User: The target is UPF0235 protein EYN52_12235.

Target sequence: MSSRPFIATEDGVTVFIRATTKASRAGATGIYKDCQNKNFLSLSVTVSAVKGYANKRIIKELAKICGVAPRRVTLCAGAYGRHKRFHVSGDPVALSAALNRAVP

Starting binder: SDEEEAEALRYELADMLDELDEEMSRFLQKNPQFAEDVRPYAEVLNEYREILDDKEFKKLPRSVRQRIRRAMKRFVKAARRKMRELRRRQ

Predicted complex (target, then binder):
Amino acid sequence: MSSRPFIATEDGVTVFIRATTKASRAGATGIYKDCQNKNFLSLSVTVSAVKGYANKRIIKELAKICGVAPRRVTLCAGAYGRHKRFHVSGDPVALSAALNRAVP
Amino acid sequence: SDEEEAEALRYELADMLDELDEEMSRFLQKNPQFAEDVRPYAEVLNEYREILDDKEFKKLPRSVRQRIRRAMKRFVKAARRKMRELRRRQ
């Protein structure tokens, strides 16, 4: 069973994020395993969750990690909670490598 | 506005579900023998997350949204009670 918080797709990767808002620093902080043993990339942002501010900042952080333009990052699920699913379009091999390097 | 109220409610309920998820995760780390006992609660938790993600949530009458809020609060209390009961069996 893979410990990766992402799955390669034909047109990119699907990334599972556990967000922490109002953090002192932005960035990837580790792997979180939920109550069903599903793996999430823990990602901190410095802004609040209100009015979608956190989601916009997470998109920017993921784009930075993956080396892609922010428009290639799409929120797929979890708009209102800490457990979120995003899609990053691009080369699945390159994106997977970038995400692997981001895990502390 | 009603839309703002619905959005605020989605954040409130999502936070409550996330807190429960973390509680169940910690409980199972200390008590892995109860994984099957907790699994139905994790499944219902995720069904509620899907309800909160549904764009149609804001189109529900306010009274329906408040009934969902009450049901989710009852569910969270039931999940916490179940974990307390399981701890007592040790």
């Amino acid at each position: 069973m893979s410990s990766r918080p992402f799955i390669a797709t034909e047109d990119g990767v699907t990334v599972f994020i556990r967000a922490t808002t109002k953090a002192s620093r932005a960035g990837a902080t580790g792997i979180y395993k939920d109550c069903q043993n599903k793996n999430f990339l823990s990602l901190s942002v410095t802004v609040s969750a209100v009015k979608g501010y956190a989601n916009k900042r997470i998109i920017k952080e993921l784009a930075k990690i993956c080396g892609v333009a922010p428009r290639r990052v799409t929120l797929c699920a979890g708009a209102y909670g800490r457990h979120k699913r995003f899609h990053v379009s691009g080369d699945p091999v390159a994106l997977s490598a970038a995400l692997n390097r981001a895990v502390p | 506005s009603d839309e703002e109220e619905a959005e605020a409610l989605r954040y409130e309920l999502a936070d409550m579900l996330d807190e429960l998820d973390e509680e169940m995760s910690r409980f199972l780390q200390k008590n892995p023998q109860f994984a099957e006992d907790v699994r139905p609660y994790a499944e219902v938790l995720n069904e509620y997350r899907e309800i909160l993600d549904d764009k149609e949530f804001k189109k529900l009458p306010r009274s329906v949204r408040q009934r969902i809020r009450r049901a989710m609060k009852r569910f969270v209390k039931a999940a916490r009670r179940k974990m307390r009961e399981l701890r007592r069996r040790q």

Reply: All structures and binding outcomes here are predicted, not measured.

User: What do A14I, D18Q and D21T do to the binder?

Reply: The calculation strongly disfavors them against the starting design, our reference. There, binder Ala14 lies against target Tyr80, Asp18 forms a salt bridge with target Arg82, and Asp21 hydrogen-bonds to the target's Cys35 backbone. The new design cannot be placed reliably, and no single replacement can be blamed.

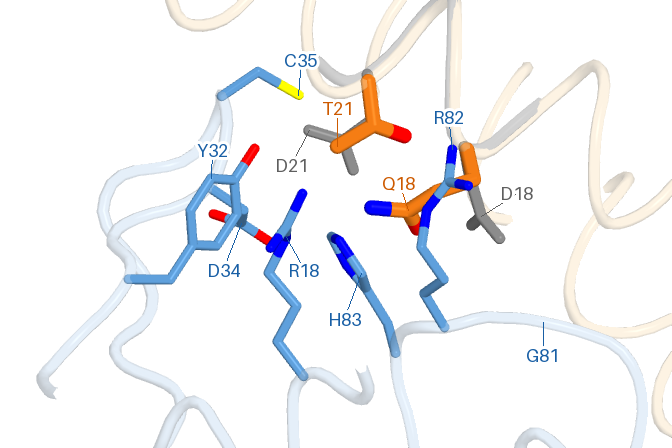
D18Q and D21T on the reference pose near target Cys35 and Arg82, with old side chains gray, new ones orange and target residues blue. Only one of the repeated predictions is pictured each time, with dashes for its possible hydrogen bonds; the description keeps to bonds found in a majority of the models.

User: What about D21Y, A42R and D53L?

Reply: They are expected to hurt badly, leaving the binding geometry uncertain. Arginine adds bulk where binder Ala42 meets target Gln36. The two aspartates hydrogen-bond to the target backbone at Cys35, Gly78 and Ala79, a job that larger side chains may do poorly.

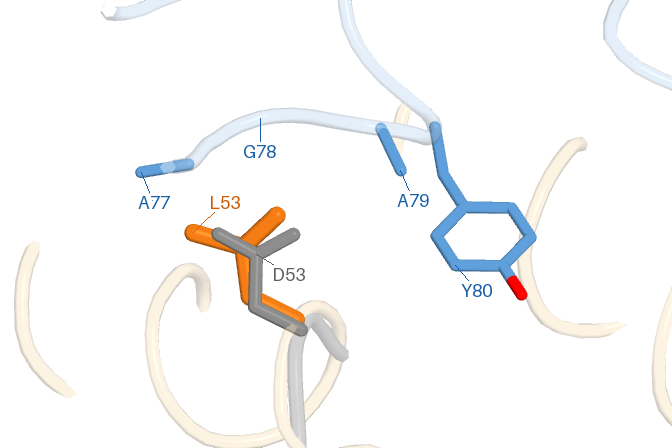
D53L on the reference pose, beside target Ala77 through Tyr80.

User: And L52F?

Reply: It is predicted to be harmful. Either side chain only grazes target Tyr80, but packing against target Cys35, Ala49 and Ala77 is reduced, so the ring may shift how the binder sits.

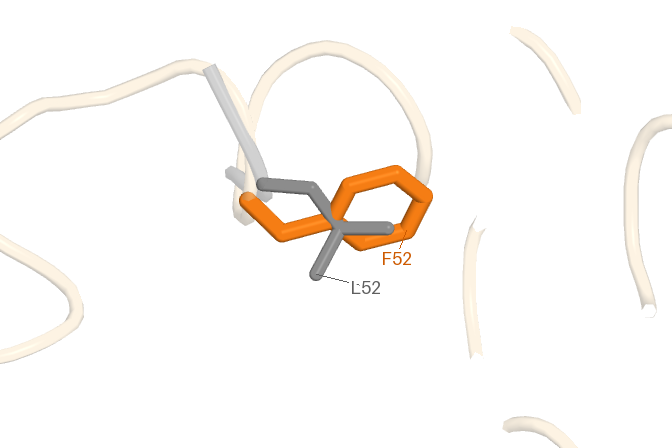
L52F, with no target residue close enough to draw.

User: How does Y11E fare?

Reply: It is strongly disfavored. Binder Tyr11 rests against target Ala49 and Tyr80 and hydrogen-bonds to the Ala49 backbone. Glutamate keeps only the Tyr80 contact, and binder Asp15 and Asp18 lose their salt bridges to target Arg82. The tyrosine probably anchors this end of the first helix.

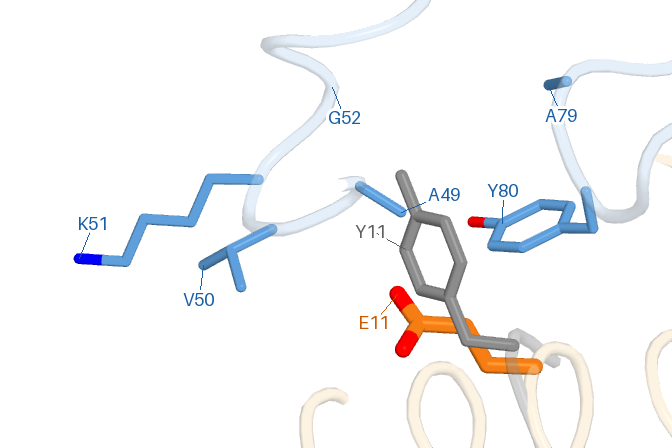
Y11E beside target Ala49 and Tyr80.

User: Suppose the design has R10V, L28Y and R49L?

Reply: That is predicted to be very harmful, and no dependable pose emerges. Binder Arg10 and Arg49 hydrogen-bond to target Tyr80 and His83, which valine and leucine side chains cannot do, while tyrosine adds bulk near target Cys35. Any of the three could be responsible.

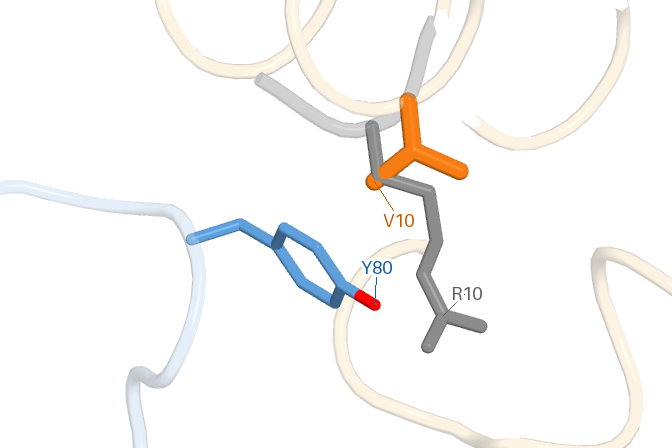
R10V beside target Tyr80.

User: What does M24V do?

Reply: It is predicted to be harmless but no improvement, so the reference stays. Valine touches target Cys35 as methionine does, suggesting that a smaller nonpolar side chain suffices here.

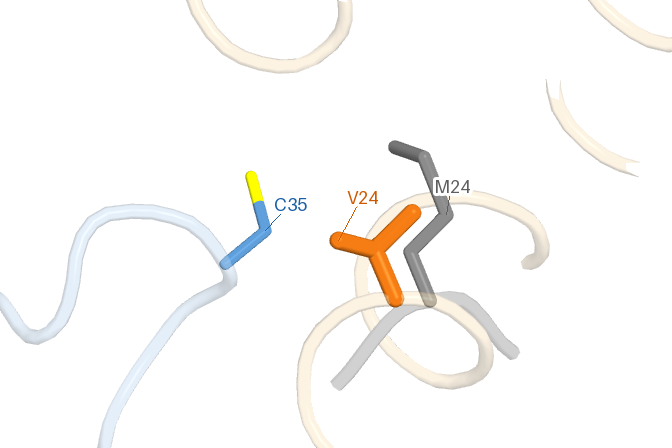
M24V beside target Cys35.

User: What happens with S25D?

Reply: It is expected to hurt greatly. Binder Ser25 hydrogen-bonds to the target's Lys33 backbone, whereas aspartate bonds to target Tyr32 and the Cys35 backbone. Binder Asp15 and Asp18 again lose their bridges to target Arg82. An acid pressed against target Asp34 may also be unfavorable.

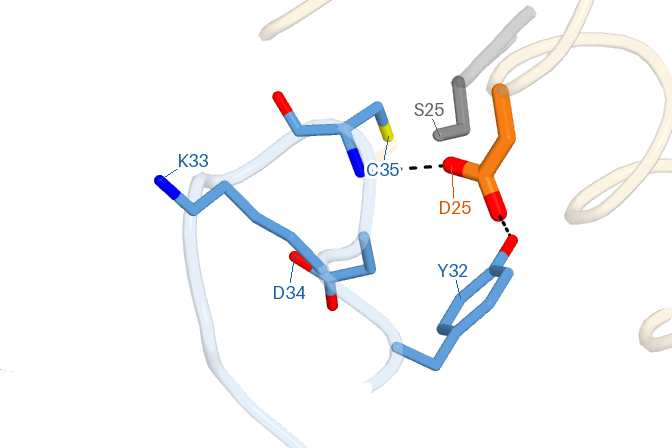
S25D beside target Tyr32 through Cys35.

User: And M24V together with R10Y and S25L?

Reply: The calculation heavily disfavors this design and cannot settle on a pose. Since M24V is tolerated alone, suspicion falls on the ring introduced beside target Tyr80 or on the leucine, which cannot make serine's hydrogen bond to target Lys33.

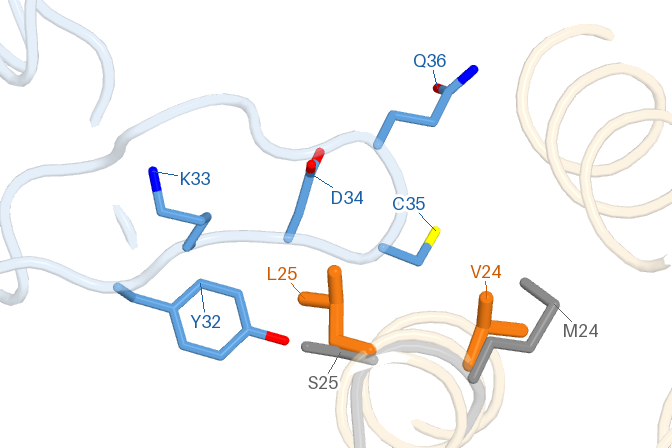
S25L and M24V on the reference pose, near target Tyr32 through Gln36.

User: How about R10E?

Reply: Essentially no change is expected, and it is not kept. Glutamate, like arginine, lies against target Tyr80 and hydrogen-bonds to it, so a positive charge seems unnecessary here.

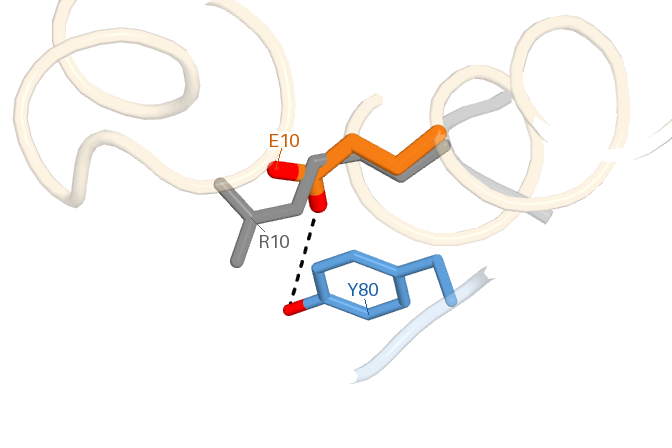
R10E beside target Tyr80.

User: What comes of A14L, L52R and D53N?

Reply: Together they are predicted to be very harmful. Binder Leu14 reaches target Gly81 as well as Tyr80, but neither Arg52 nor Asn53 stays in touch with the target. Losing aspartate's bonds to the target's Gly78 and Ala79 backbone may matter, as may binder Tyr11 losing its hold on target Ala49.

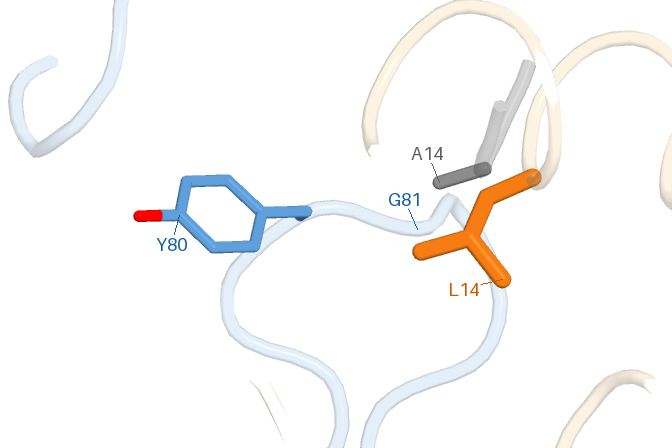
A14L beside target Tyr80 and Gly81.

User: And R10L, Y11V and D53Q?

Reply: This design is disfavored. Binder Leu10 still lies against target Tyr80, without a hydrogen bond. Val11 no longer reaches target Ala49, and Gln53 only brushes target Ala77 and Gly78, so both positions give up their bonds to the target backbone, a plausible cost.

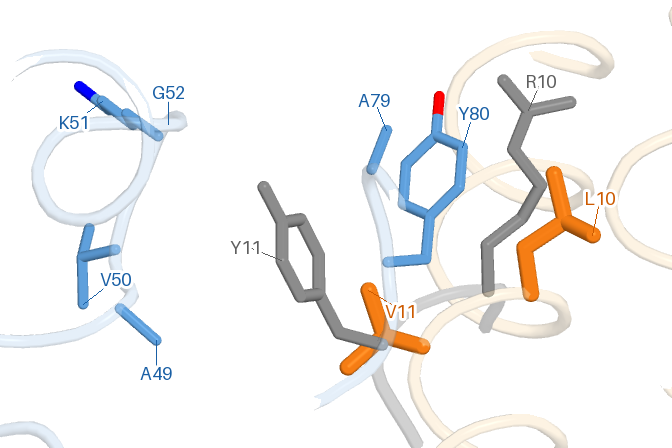
Y11V and R10L near target Ala49 and Tyr80.

User: What about R10L alone?

Reply: It is predicted to be helpful and becomes the reference. Leucine keeps the packing on target Tyr80, and binder Lys58 now hydrogen-bonds to that tyrosine in place of Arg10 and Glu7. A nonpolar neighbor may suit the ring, even though binder Asp18 loses its salt bridge and Asp53 one backbone bond. The previous design's setback therefore probably comes from Y11V, D53Q or both.

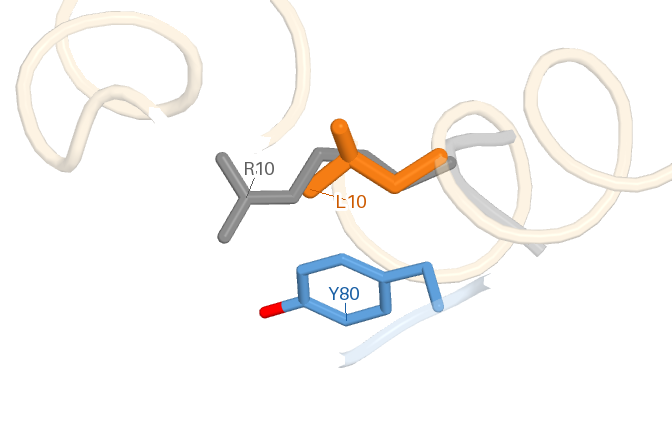
R10L beside target Tyr80.

User: How do A14P, D21L and L52M fare?

Reply: They are expected to hurt severely, with no trustworthy placement. Proline may distort the first helix where it meets target Tyr80, and leucine cannot make aspartate's bond to the target's Cys35 backbone. Binder Leu52 has little contact to lose.

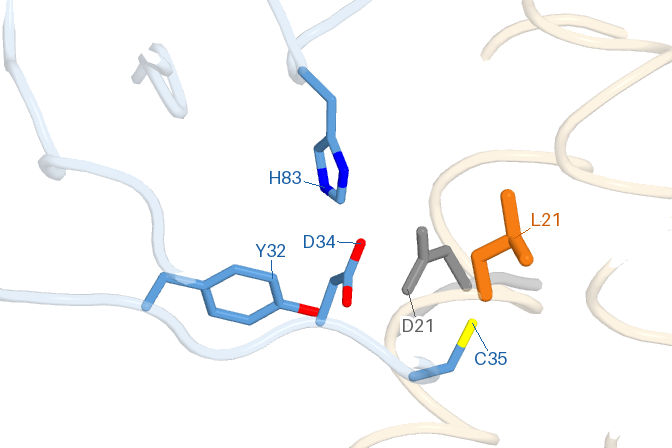
D21L on the reference pose, near target Asp34, Cys35 and His83.

User: And V76A?

Reply: The calculation is indifferent, so the reference stands. This position is on the binder's third helix, and neither side chain makes lasting contact with the target.

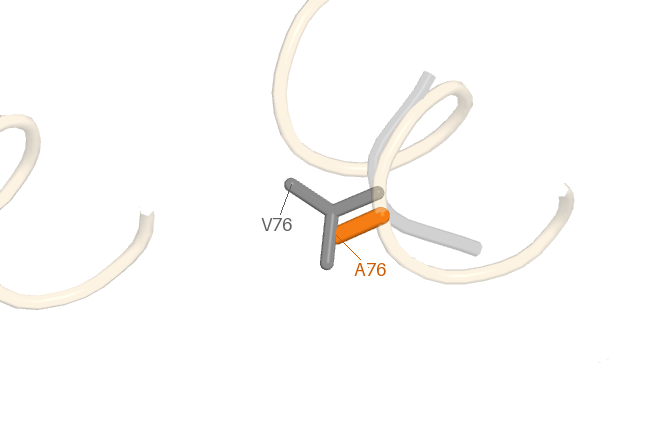
V76A, with no target residue near enough to show.

User: What do L10I, D21M and K58E do?

Reply: They are strongly disfavored. Binder Ile10 and Glu58 preserve the contacts with target Tyr80. Met21 removes a like-charge pairing with target Asp34 but gives up the bond to the Cys35 backbone, and binder Ser25 loses its bond to target Lys33. Those losses may count, though the replacements cannot be separated.

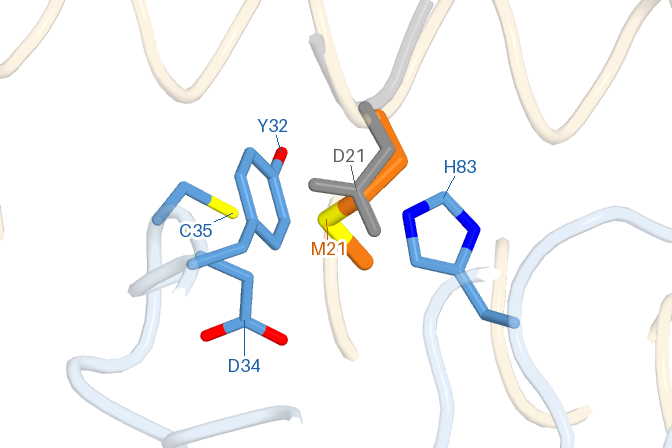
D21M near target Asp34, Cys35 and His83.

User: Suppose it is L10F, D18E and L52Y?

Reply: That combination is predicted to be very harmful, and its pose is unresolved. Two new rings might crowd target Tyr80, and the longer glutamate might miss the bond that binder Asp18 makes to the target's Arg82 backbone.

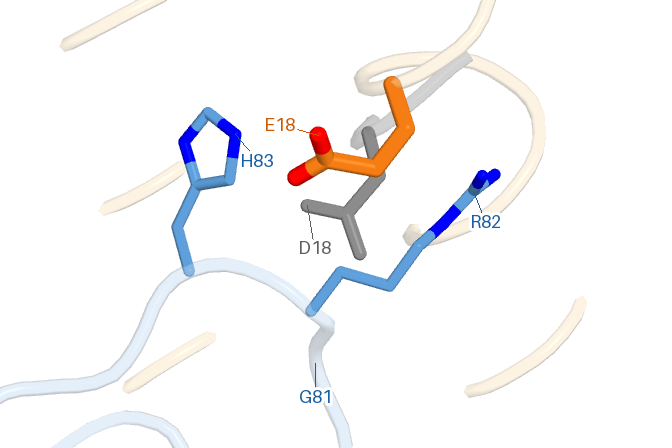
D18E beside target Gly81, Arg82 and His83.

User: What about L10Y, E22Q and D53T?

Reply: These are expected to hurt a great deal, leaving no reliable geometry. Glutamine removes the charge behind binder Glu22's salt bridges to target Arg18 and Arg82. Threonine may also miss the target's Gly78 backbone, and tyrosine may fit poorly against target Tyr80.

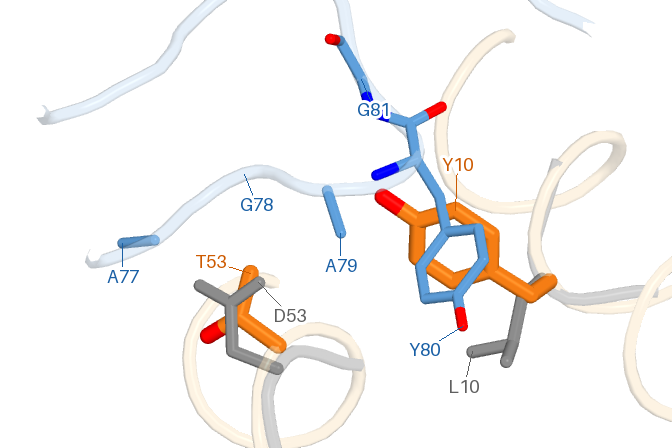
D53T and L10Y on the reference pose, near target Ala77 through Gly81.

User: And S25V, E43S and N46P?

Reply: The calculation favors them, and they join R10L in the reference. Binder Val25 keeps serine's packing against target Asp34 and Cys35 without its bond to Lys33. Pro46 trades a hydrogen bond to target Gln36 for packing, while position 43 only skims that residue either way. Binder Asp21 gains a bond to target Tyr32, and Ala42 shifts from target Gln36 to Cys35. Compact nonpolar groups may suit this patch, but no single replacement can be credited.

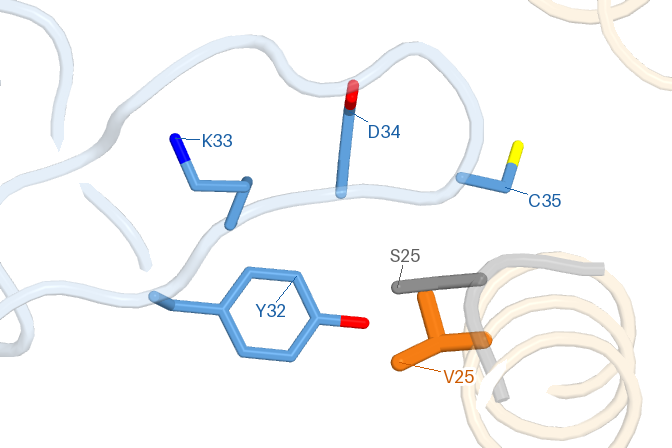
S25V beside target Tyr32 through Cys35.

User: Which design comes out best overall?

Reply: The one carrying R10L, S25V, E43S and N46P, which is favored over the start and has a confidently predicted interface.

Final binder: SDEEEAEALLYELADMLDELDEEMVRFLQKNPQFAEDVRPYASVLPEYREILDDKEFKKLPRSVRQRIRRAMKRFVKAARRKMRELRRRQ

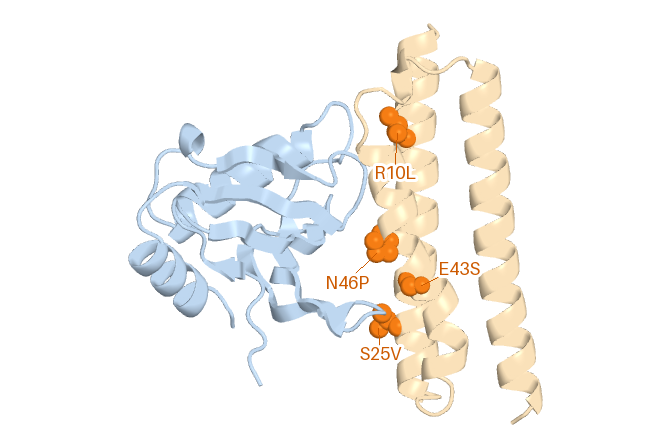
The final complex, with the target pale blue, the binder pale orange and side chains that differ from the start as orange spheres.

User: What does this target want from a binder?

Reply: The predictions favor a first helix that surrounds target Tyr80 with Leu10, Tyr11 and a small Ala14, with Tyr11 also bonding to the target's Ala49 backbone. Binder acids at 15, 18 and 22 pair with target Arg82, and Glu22 also with target Arg18. Short aspartates at binder positions 21 and 53 reach the target backbone at Cys35 and Gly78. Every design replacing either fares worse, though always with other replacements present. Around target Cys35 and Gln36, the favored design has nonpolar side chains at 24, 25, 42 and 46.

The predictions argue against an acid at binder position 11 or 25 and against phenylalanine at 52. Aromatic rings at 10 and bulkier residues or proline at 14 also look risky, but that evidence comes only from combined replacements.